The target is a bacterial BFD-like [2Fe-2S]-binding domain-containing protein: MLVCDCNDVMYDVIKEAVKKHGNNQEAIMEETEAGTVCECCLEVECDKVDLPLPLAIEKALEELAKT

We start from this antibody Fv, its heavy chain (HC) and light chain (LC) each numbered sequentially: VH: EVQLVESGGGLVQPGGSLRLSCAASGFTFRIADIHWVRQAPGKGLEWVASIWTYTGNTYYADSVKGRFTISADTSKNTAYLQMNSLRAEDTAVYYCARDGYYRGGYYFNTLAYWGQGTLVTVSS VL: DIQMTQSPSSLSASVGDRVTITCRASQSKYNFVAWYQQKPGKAPKLLIYSASKRASGVPSRFSGSRSGTDFTLTISSLQPEDFATYYCQQDYGGIFTFGQGTKVEIK

Structure prediction before any mutation:
Amino acid sequence: MLVCDCNDVMYDVIKEAVKKHGNNQEAIMEETEAGTVCECCLEVECDKVDLPLPLAIEKALEELAKT
Amino acid sequence: EVQLVESGGGLVQPGGSLRLSCAASGFTFRIADIHWVRQAPGKGLEWVASIWTYTGNTYYADSVKGRFTISADTSKNTAYLQMNSLRAEDTAVYYCARDGYYRGGYYFNTLAYWGQGTLVTVSS
Amino acid sequence: DIQMTQSPSSLSASVGDRVTITCRASQSKYNFVAWYQQKPGKAPKLLIYSASKRASGVPSRFSGSRSGTDFTLTISSLQPEDFATYYCQQDYGGIFTFGQGTKVEIK
């Protein structure tokens, strides 16, 4: 699932960053480069990606809650 | 409902130590970002430390690095702030806080949930 | 380390006035600036996140904006309940930094 179009960031990369940084969106963006060039994916309504960054972080947190 | 309750404040002499507790409820503590923020009497807010409870990864303000330690016990849903080598300038109300994320809400990089605070006084 | 330089440190205003408070970040990459309201004896309350978005339940008279490294909180028509101290905050690399605060007092 694509999270950031400009830097080609996929969900699995976000999931690993969430394990390390929690829901610290800024730290996740710095490690993964998601949303650092174009900012569409910072909005839940972005239609240029499969899973905008806020929703990707939520999904990763929900998966961690199940383990 | 999210609740954060601080305890352990009190009077301590300079050079002394104190441990604060933050008892948490209403969310999954083992995957939580927990913060301490302090406010000296009549002064502004100062962020102190944070912990990501899942890995135990921590961040500290420069003013407390080497003296304060944030930790978490997920079996007790409680975060702690161990304060060593206390100074008069550490006198403040200490708040426990959690970031603004909740299911369906995305206030990341903020502190939307706060406890009531516990007073620490460092004085001879 | 990031500094948030908030101005003014205090102001006096009347009900109905337009109030503007500014924070300048020493470094600014993103819109991760929040604004808080604090009343005496209370914990801060989140007003604005992501520089310009209102938190749930915050009246529309509160707005936030960004120009470069300058972030602004505006109260379009001050109400009696708005007399409080306001703080900006940035998250940069996992380090949170608050401005020193702006006390808004009744004239």

Every structure here is predicted, and every outcome comes from comparing computed interfaces rather than from measurement.

Our first variant pairs HC G104S with LC G93A, and predicted affinity is essentially unchanged. Both glycines make hydrogen bonds through their backbones. LC A93 keeps the one to target E26, so there seems to be room for a methyl group, while HC S104 gives up the one to target E58 and finds no steady partner. The starting design remains our reference, the best design so far.

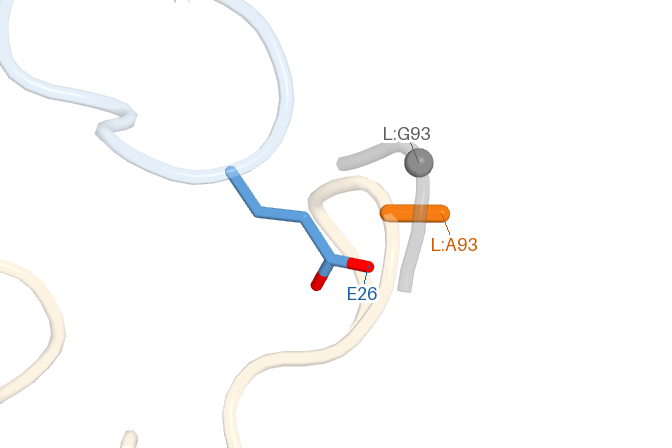
LC G93A beside target E26, with the old side chain in gray, the new in orange and the target in blue. Each close-up shows one of several predicted models, with close polar atoms joined by dashes; only those that persist from model to model count as bonds in the text.

Now take HC R30K with LC Y30S, which is predicted to weaken binding greatly. In the reference, HC R30 hydrogen-bonds to the backbone of target L64 and A65. LC Y30 lies against target E26, M29, E30 and T36, and hydrogen-bonds to E30. Lysine lacks arginine's broad array of donors, and serine cannot cover what a ring covers. Either loss could matter, but the variant has no reliable pose to inspect.

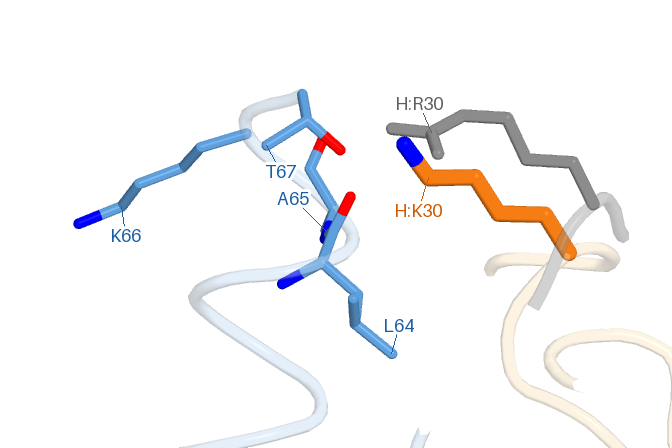
HC R30K, overlaid on the reference pose, near target L64, A65, K66 and T67.

Combining LC Y30L and LC Y92F is expected to hurt badly, and the binding mode becomes uncertain. Leucine is hydrophobic, but it has neither the ring nor the hydroxyl that reaches target E30. LC Y92 only grazes target E26, so suspicion falls on LC position 30, although the pair cannot prove it.

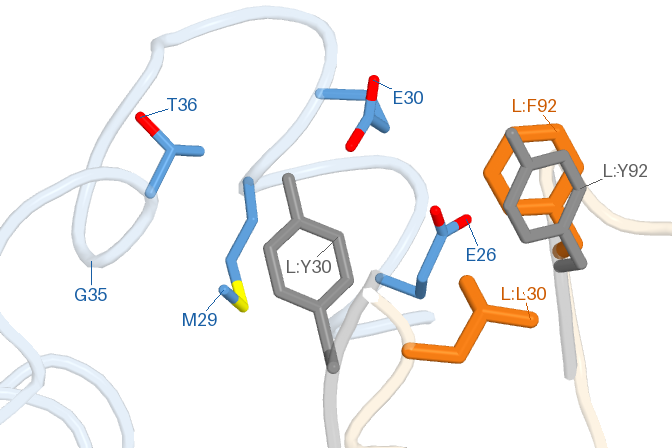
LC Y30L and LC Y92F, overlaid on the reference pose, with target E26, M29, E30 and T36.

With HC F108Y and LC Y30S, predicted affinity is lower. HC F108, in CDR-H3, nestles among target N23, Q25, P54 and I57. Tyrosine preserves that ring, while the serine removes the one covering target M29 and E30. Without a dependable structure or a single mutation, we cannot separate their effects.

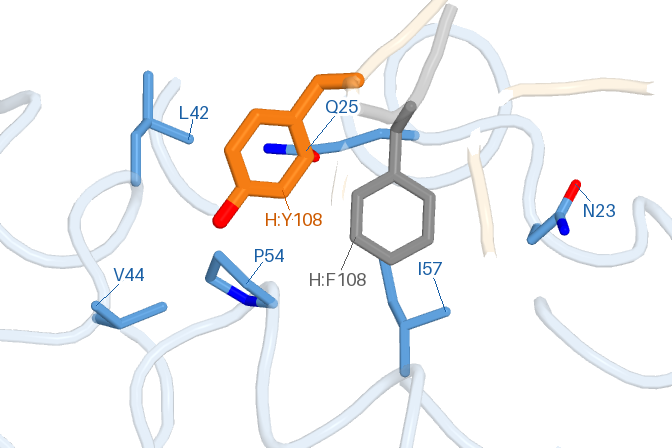
HC F108Y, placed on the reference pose, among target N23, Q25, P54 and I57.

What about HC Y59F alone? Predicted affinity falls sharply. This CDR-H2 tyrosine only brushes target H21 and A27, yet removing its hydroxyl leaves the antibody without a convincing placement. The contacts don't explain this result.

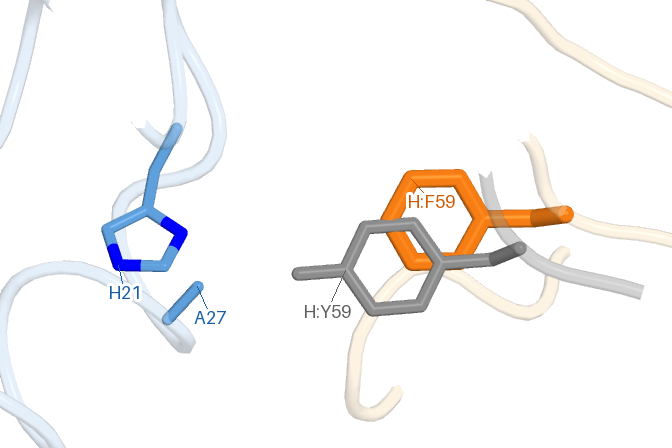
HC Y59F with target H21 and A27.

HC Y54H together with HC Y106L is predicted to weaken binding considerably. HC Y54 rests on target K19 and L64, while HC Y106 spreads across target V44, P54, L55 and E58, with a hydrogen bond to E58. Both replacements are smaller, and leucine's side chain cannot make that bond. Lost coverage is a plausible cause, though the new contacts are uncertain.

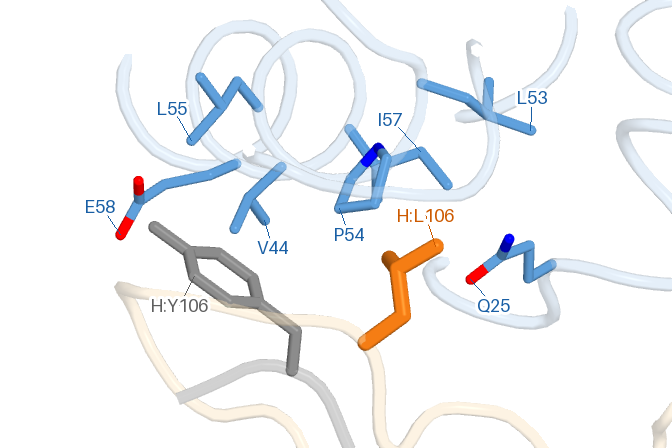
HC Y106L, overlaid on the reference pose, facing target V44, P54, L55 and E58.

On its own, HC Y54K is expected to hurt. No trustworthy pose emerges, but the mutation takes a ring away from target K19 and L64 and would put a positive charge near that lysine. This patch probably prefers a broad, neutral partner.

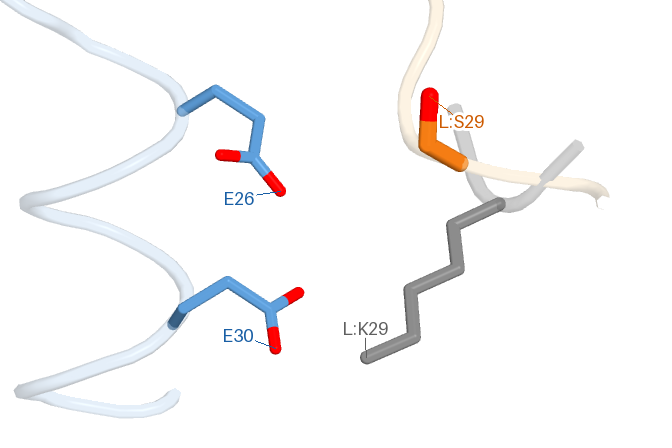
HC Y54K, placed on the reference pose, next to target K19 and L64.

Turning to CDR-L1, LC K29S gives much lower predicted affinity. The lysine leans on target E30 and forms a salt bridge with it. Serine is short and uncharged, so although we cannot place the variant reliably, losing that charge pair is the likely cost.

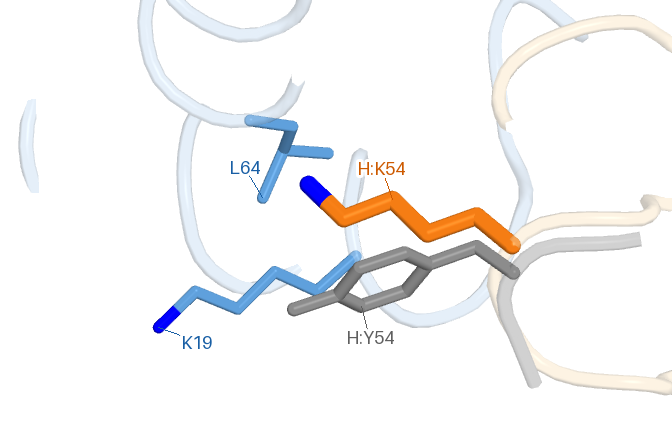
LC K29S, overlaid on the reference pose, near target E26 and E30.

Back in CDR-H3, HC N109F is expected to hurt a great deal. The asparagine hydrogen-bonds to N24 in a target loop. Phenylalanine's side chain cannot do that and may be too bulky for this polar spot, though where it would settle is unclear.

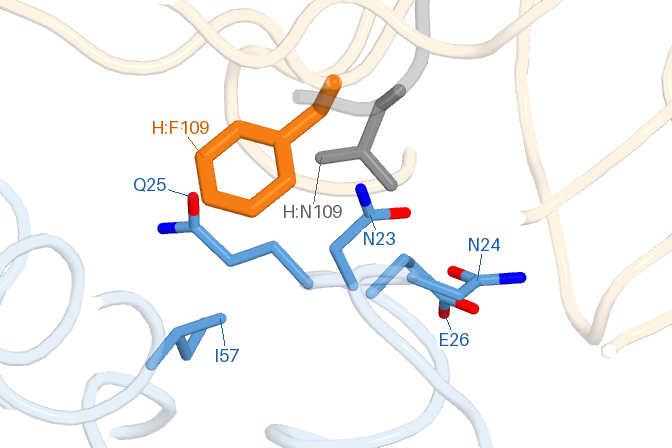
HC N109F, placed on the reference pose, beside target N23, N24, Q25 and E26.

Next comes LC D91S, which is predicted to strengthen binding greatly. The aspartate, in CDR-L3, sits close to target E26, negative charge against negative charge. Serine makes only glancing contact with target N24 and E26, but HC N109 now packs against N24 and gains a hydrogen bond to the backbone of E26. The benefit probably comes from relieving repulsion, which lets a neighbor fit more closely. This variant becomes the reference.

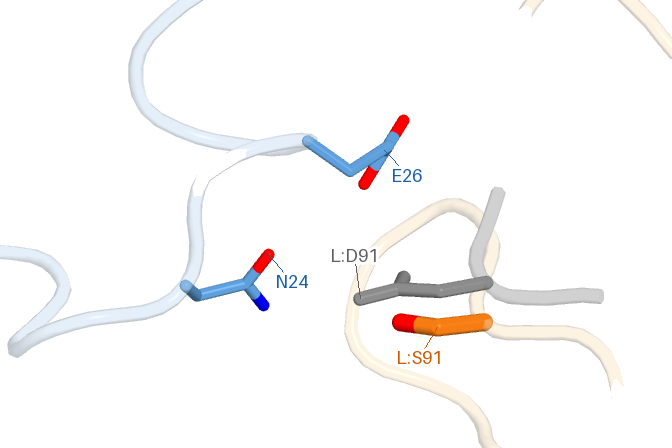
LC D91S with target N24 and E26.

Adding HC D99S to that reference makes predicted affinity much lower. The aspartate both hydrogen-bonds to target N23 and packs against it, and serine keeps only the bond. Farther away, HC Y101 loses its hydrogen bond to target E58, and LC Y30 loses contact with target T36. Keeping one hydrogen bond is apparently not enough, and the aspartate's size or charge may help seat CDR-H3.

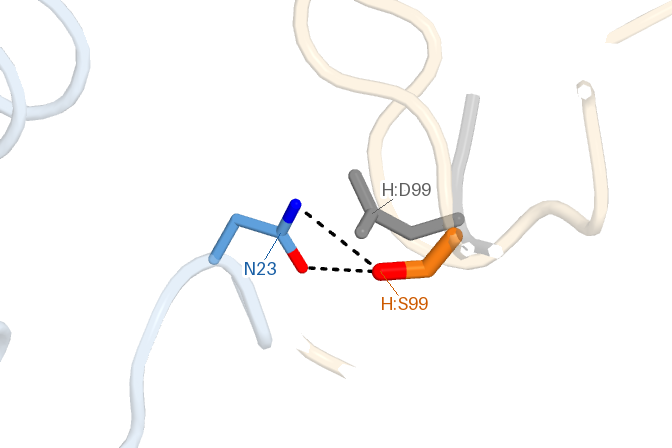
HC D99S beside target N23.

Consider HC W52V with LC K53Y, a pair predicted to weaken binding severely. Valine still touches target H21 and G22, but lacks the tryptophan's hydrogen bond to the backbone of target K19. The tyrosine trades a salt bridge with target E43 for a faint touch. New contacts do appear, from HC I31, T55 and Y59 to target L61, K19 and H21 respectively. They seem not to offset the two polar losses, and we cannot say which loss costs more.

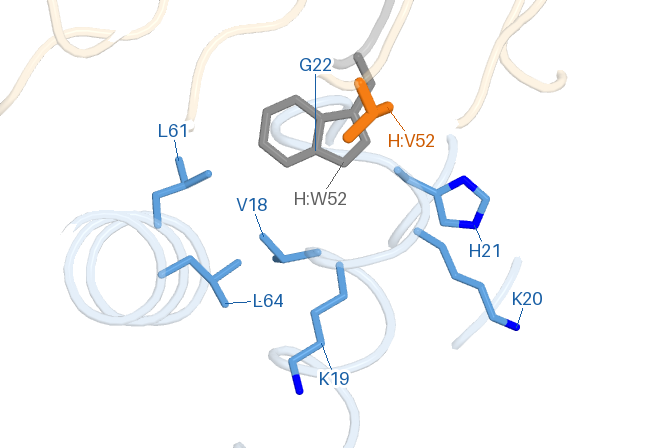
HC W52V near target K19, H21 and G22.

When HC D33W is combined with HC F108Y, predicted affinity is higher. In CDR-H1, the aspartate's hydrogen bond to the backbone of target N23 gives way to one from tryptophan to the backbone of target H21, and the large ring rests against target H21 and N24. HC Y108 keeps the phenylalanine's packing and adds hydrogen bonds to the backbone of target P54 and E58.

Meanwhile, HC Y101 loses its bond to target E58, and LC Y30 its contact with target T36. We saw those same losses with HC D99S, so they need not be decisive. Both new rings combine packing with backbone hydrogen bonds, which may explain the gain, but neither can take the credit alone. We carry both into the new reference.

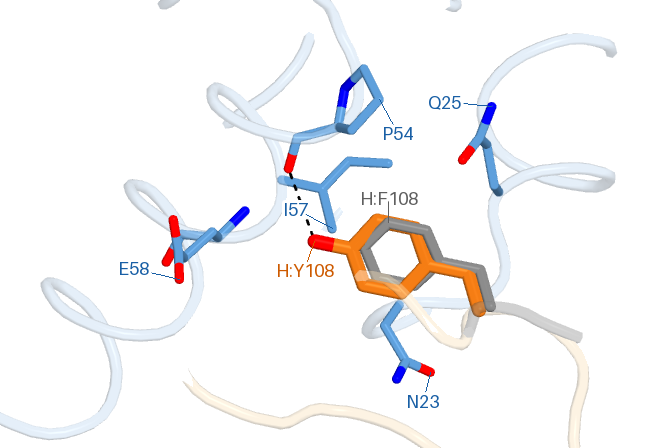
HC F108Y among target N23, Q25, P54, I57 and E58.

In CDR-L3, LC Y92D is expected to hurt substantially. Where the tyrosine hardly reaches target E26, the aspartate presses against it and brings a negative charge close to both E26 and E30. Other contacts go too: HC R30 and HC N109 lose their bonds to the backbone of target T67 and Q25 respectively, and HC D99 stops packing against target N23. This looks like the logic of LC D91S run in reverse.

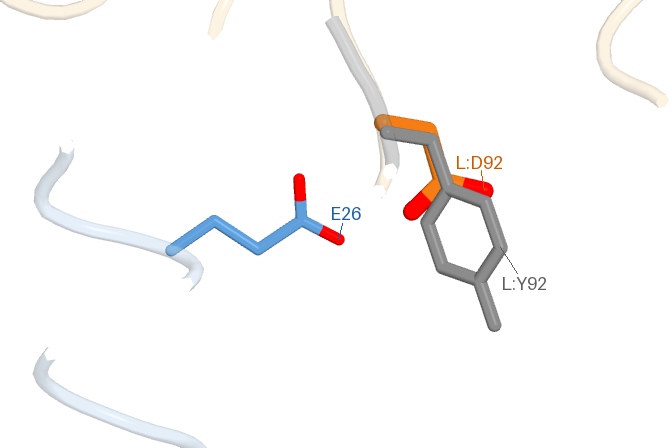
LC Y92D next to target E26.

For HC W52Y with HC Y108H, predicted affinity is far lower. HC Y52 actually gains contacts, lying along target K19 through G22 and bonding to the backbone of V18, K19 and G22. HC H108 finds hydrogen bonds to target N23 and Q25, but gives up packing against target N23 and P54 and the backbone bonds to P54 and E58. Elsewhere, HC I31 and HC G100 pick up contacts with target L61 and N23, while HC N109 no longer packs against target N24. The smaller histidine may fill its site poorly, though the two mutations are not separated. Notice that extra contacts do not guarantee a better prediction.

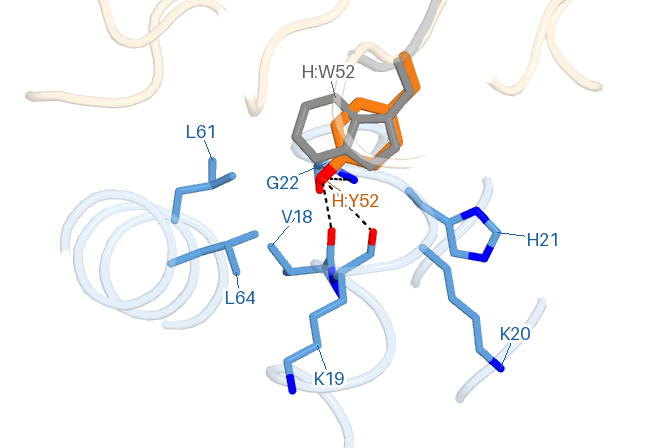
HC W52Y alongside target V18, K19, K20, H21 and G22.

The best design overall carries LC D91S, HC D33W and HC F108Y, and its predicted affinity is far above that of the start: VH: EVQLVESGGGLVQPGGSLRLSCAASGFTFRIAWIHWVRQAPGKGLEWVASIWTYTGNTYYADSVKGRFTISADTSKNTAYLQMNSLRAEDTAVYYCARDGYYRGGYYYNTLAYWGQGTLVTVSS VL: DIQMTQSPSSLSASVGDRVTITCRASQSKYNFVAWYQQKPGKAPKLLIYSASKRASGVPSRFSGSRSGTDFTLTISSLQPEDFATYYCQQSYGGIFTFGQGTKVEIK

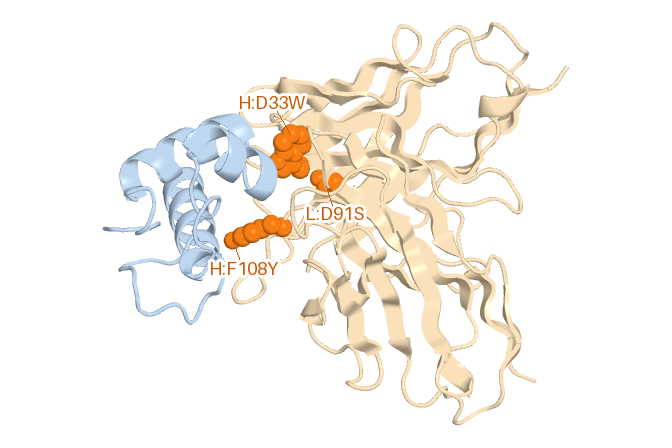
The whole final complex, with the target in pale blue, the binder in pale orange and the side chains that differ from the start as orange spheres.

So what does this target want? Facing its acidic E26, E30 and E43, the predictions favor a neutral or positive light chain: lysine at LC 29 and probably LC 53, a small neutral residue at LC 91, and no acid at LC 92. Beside these, the rings of LC Y30 and LC F32 cover target E26 and M29. Every variant replacing LC Y30 is predicted to bind more weakly, though each carries a second mutation.

On the heavy chain, the predictions favor rings that both pack and hydrogen-bond, with HC W33 and HC W52 along target K19 to N24, and HC Y106 and HC Y108 around target P54 and E58, although that evidence also comes from pairs. Single mutations support keeping tyrosine at HC 54 and HC 59, and the compact polar HC D99 and HC N109 against target N23 and N24. They argue against shrinking HC 99, putting a bulky hydrophobic ring at HC 109, or bringing negative charge near target E26.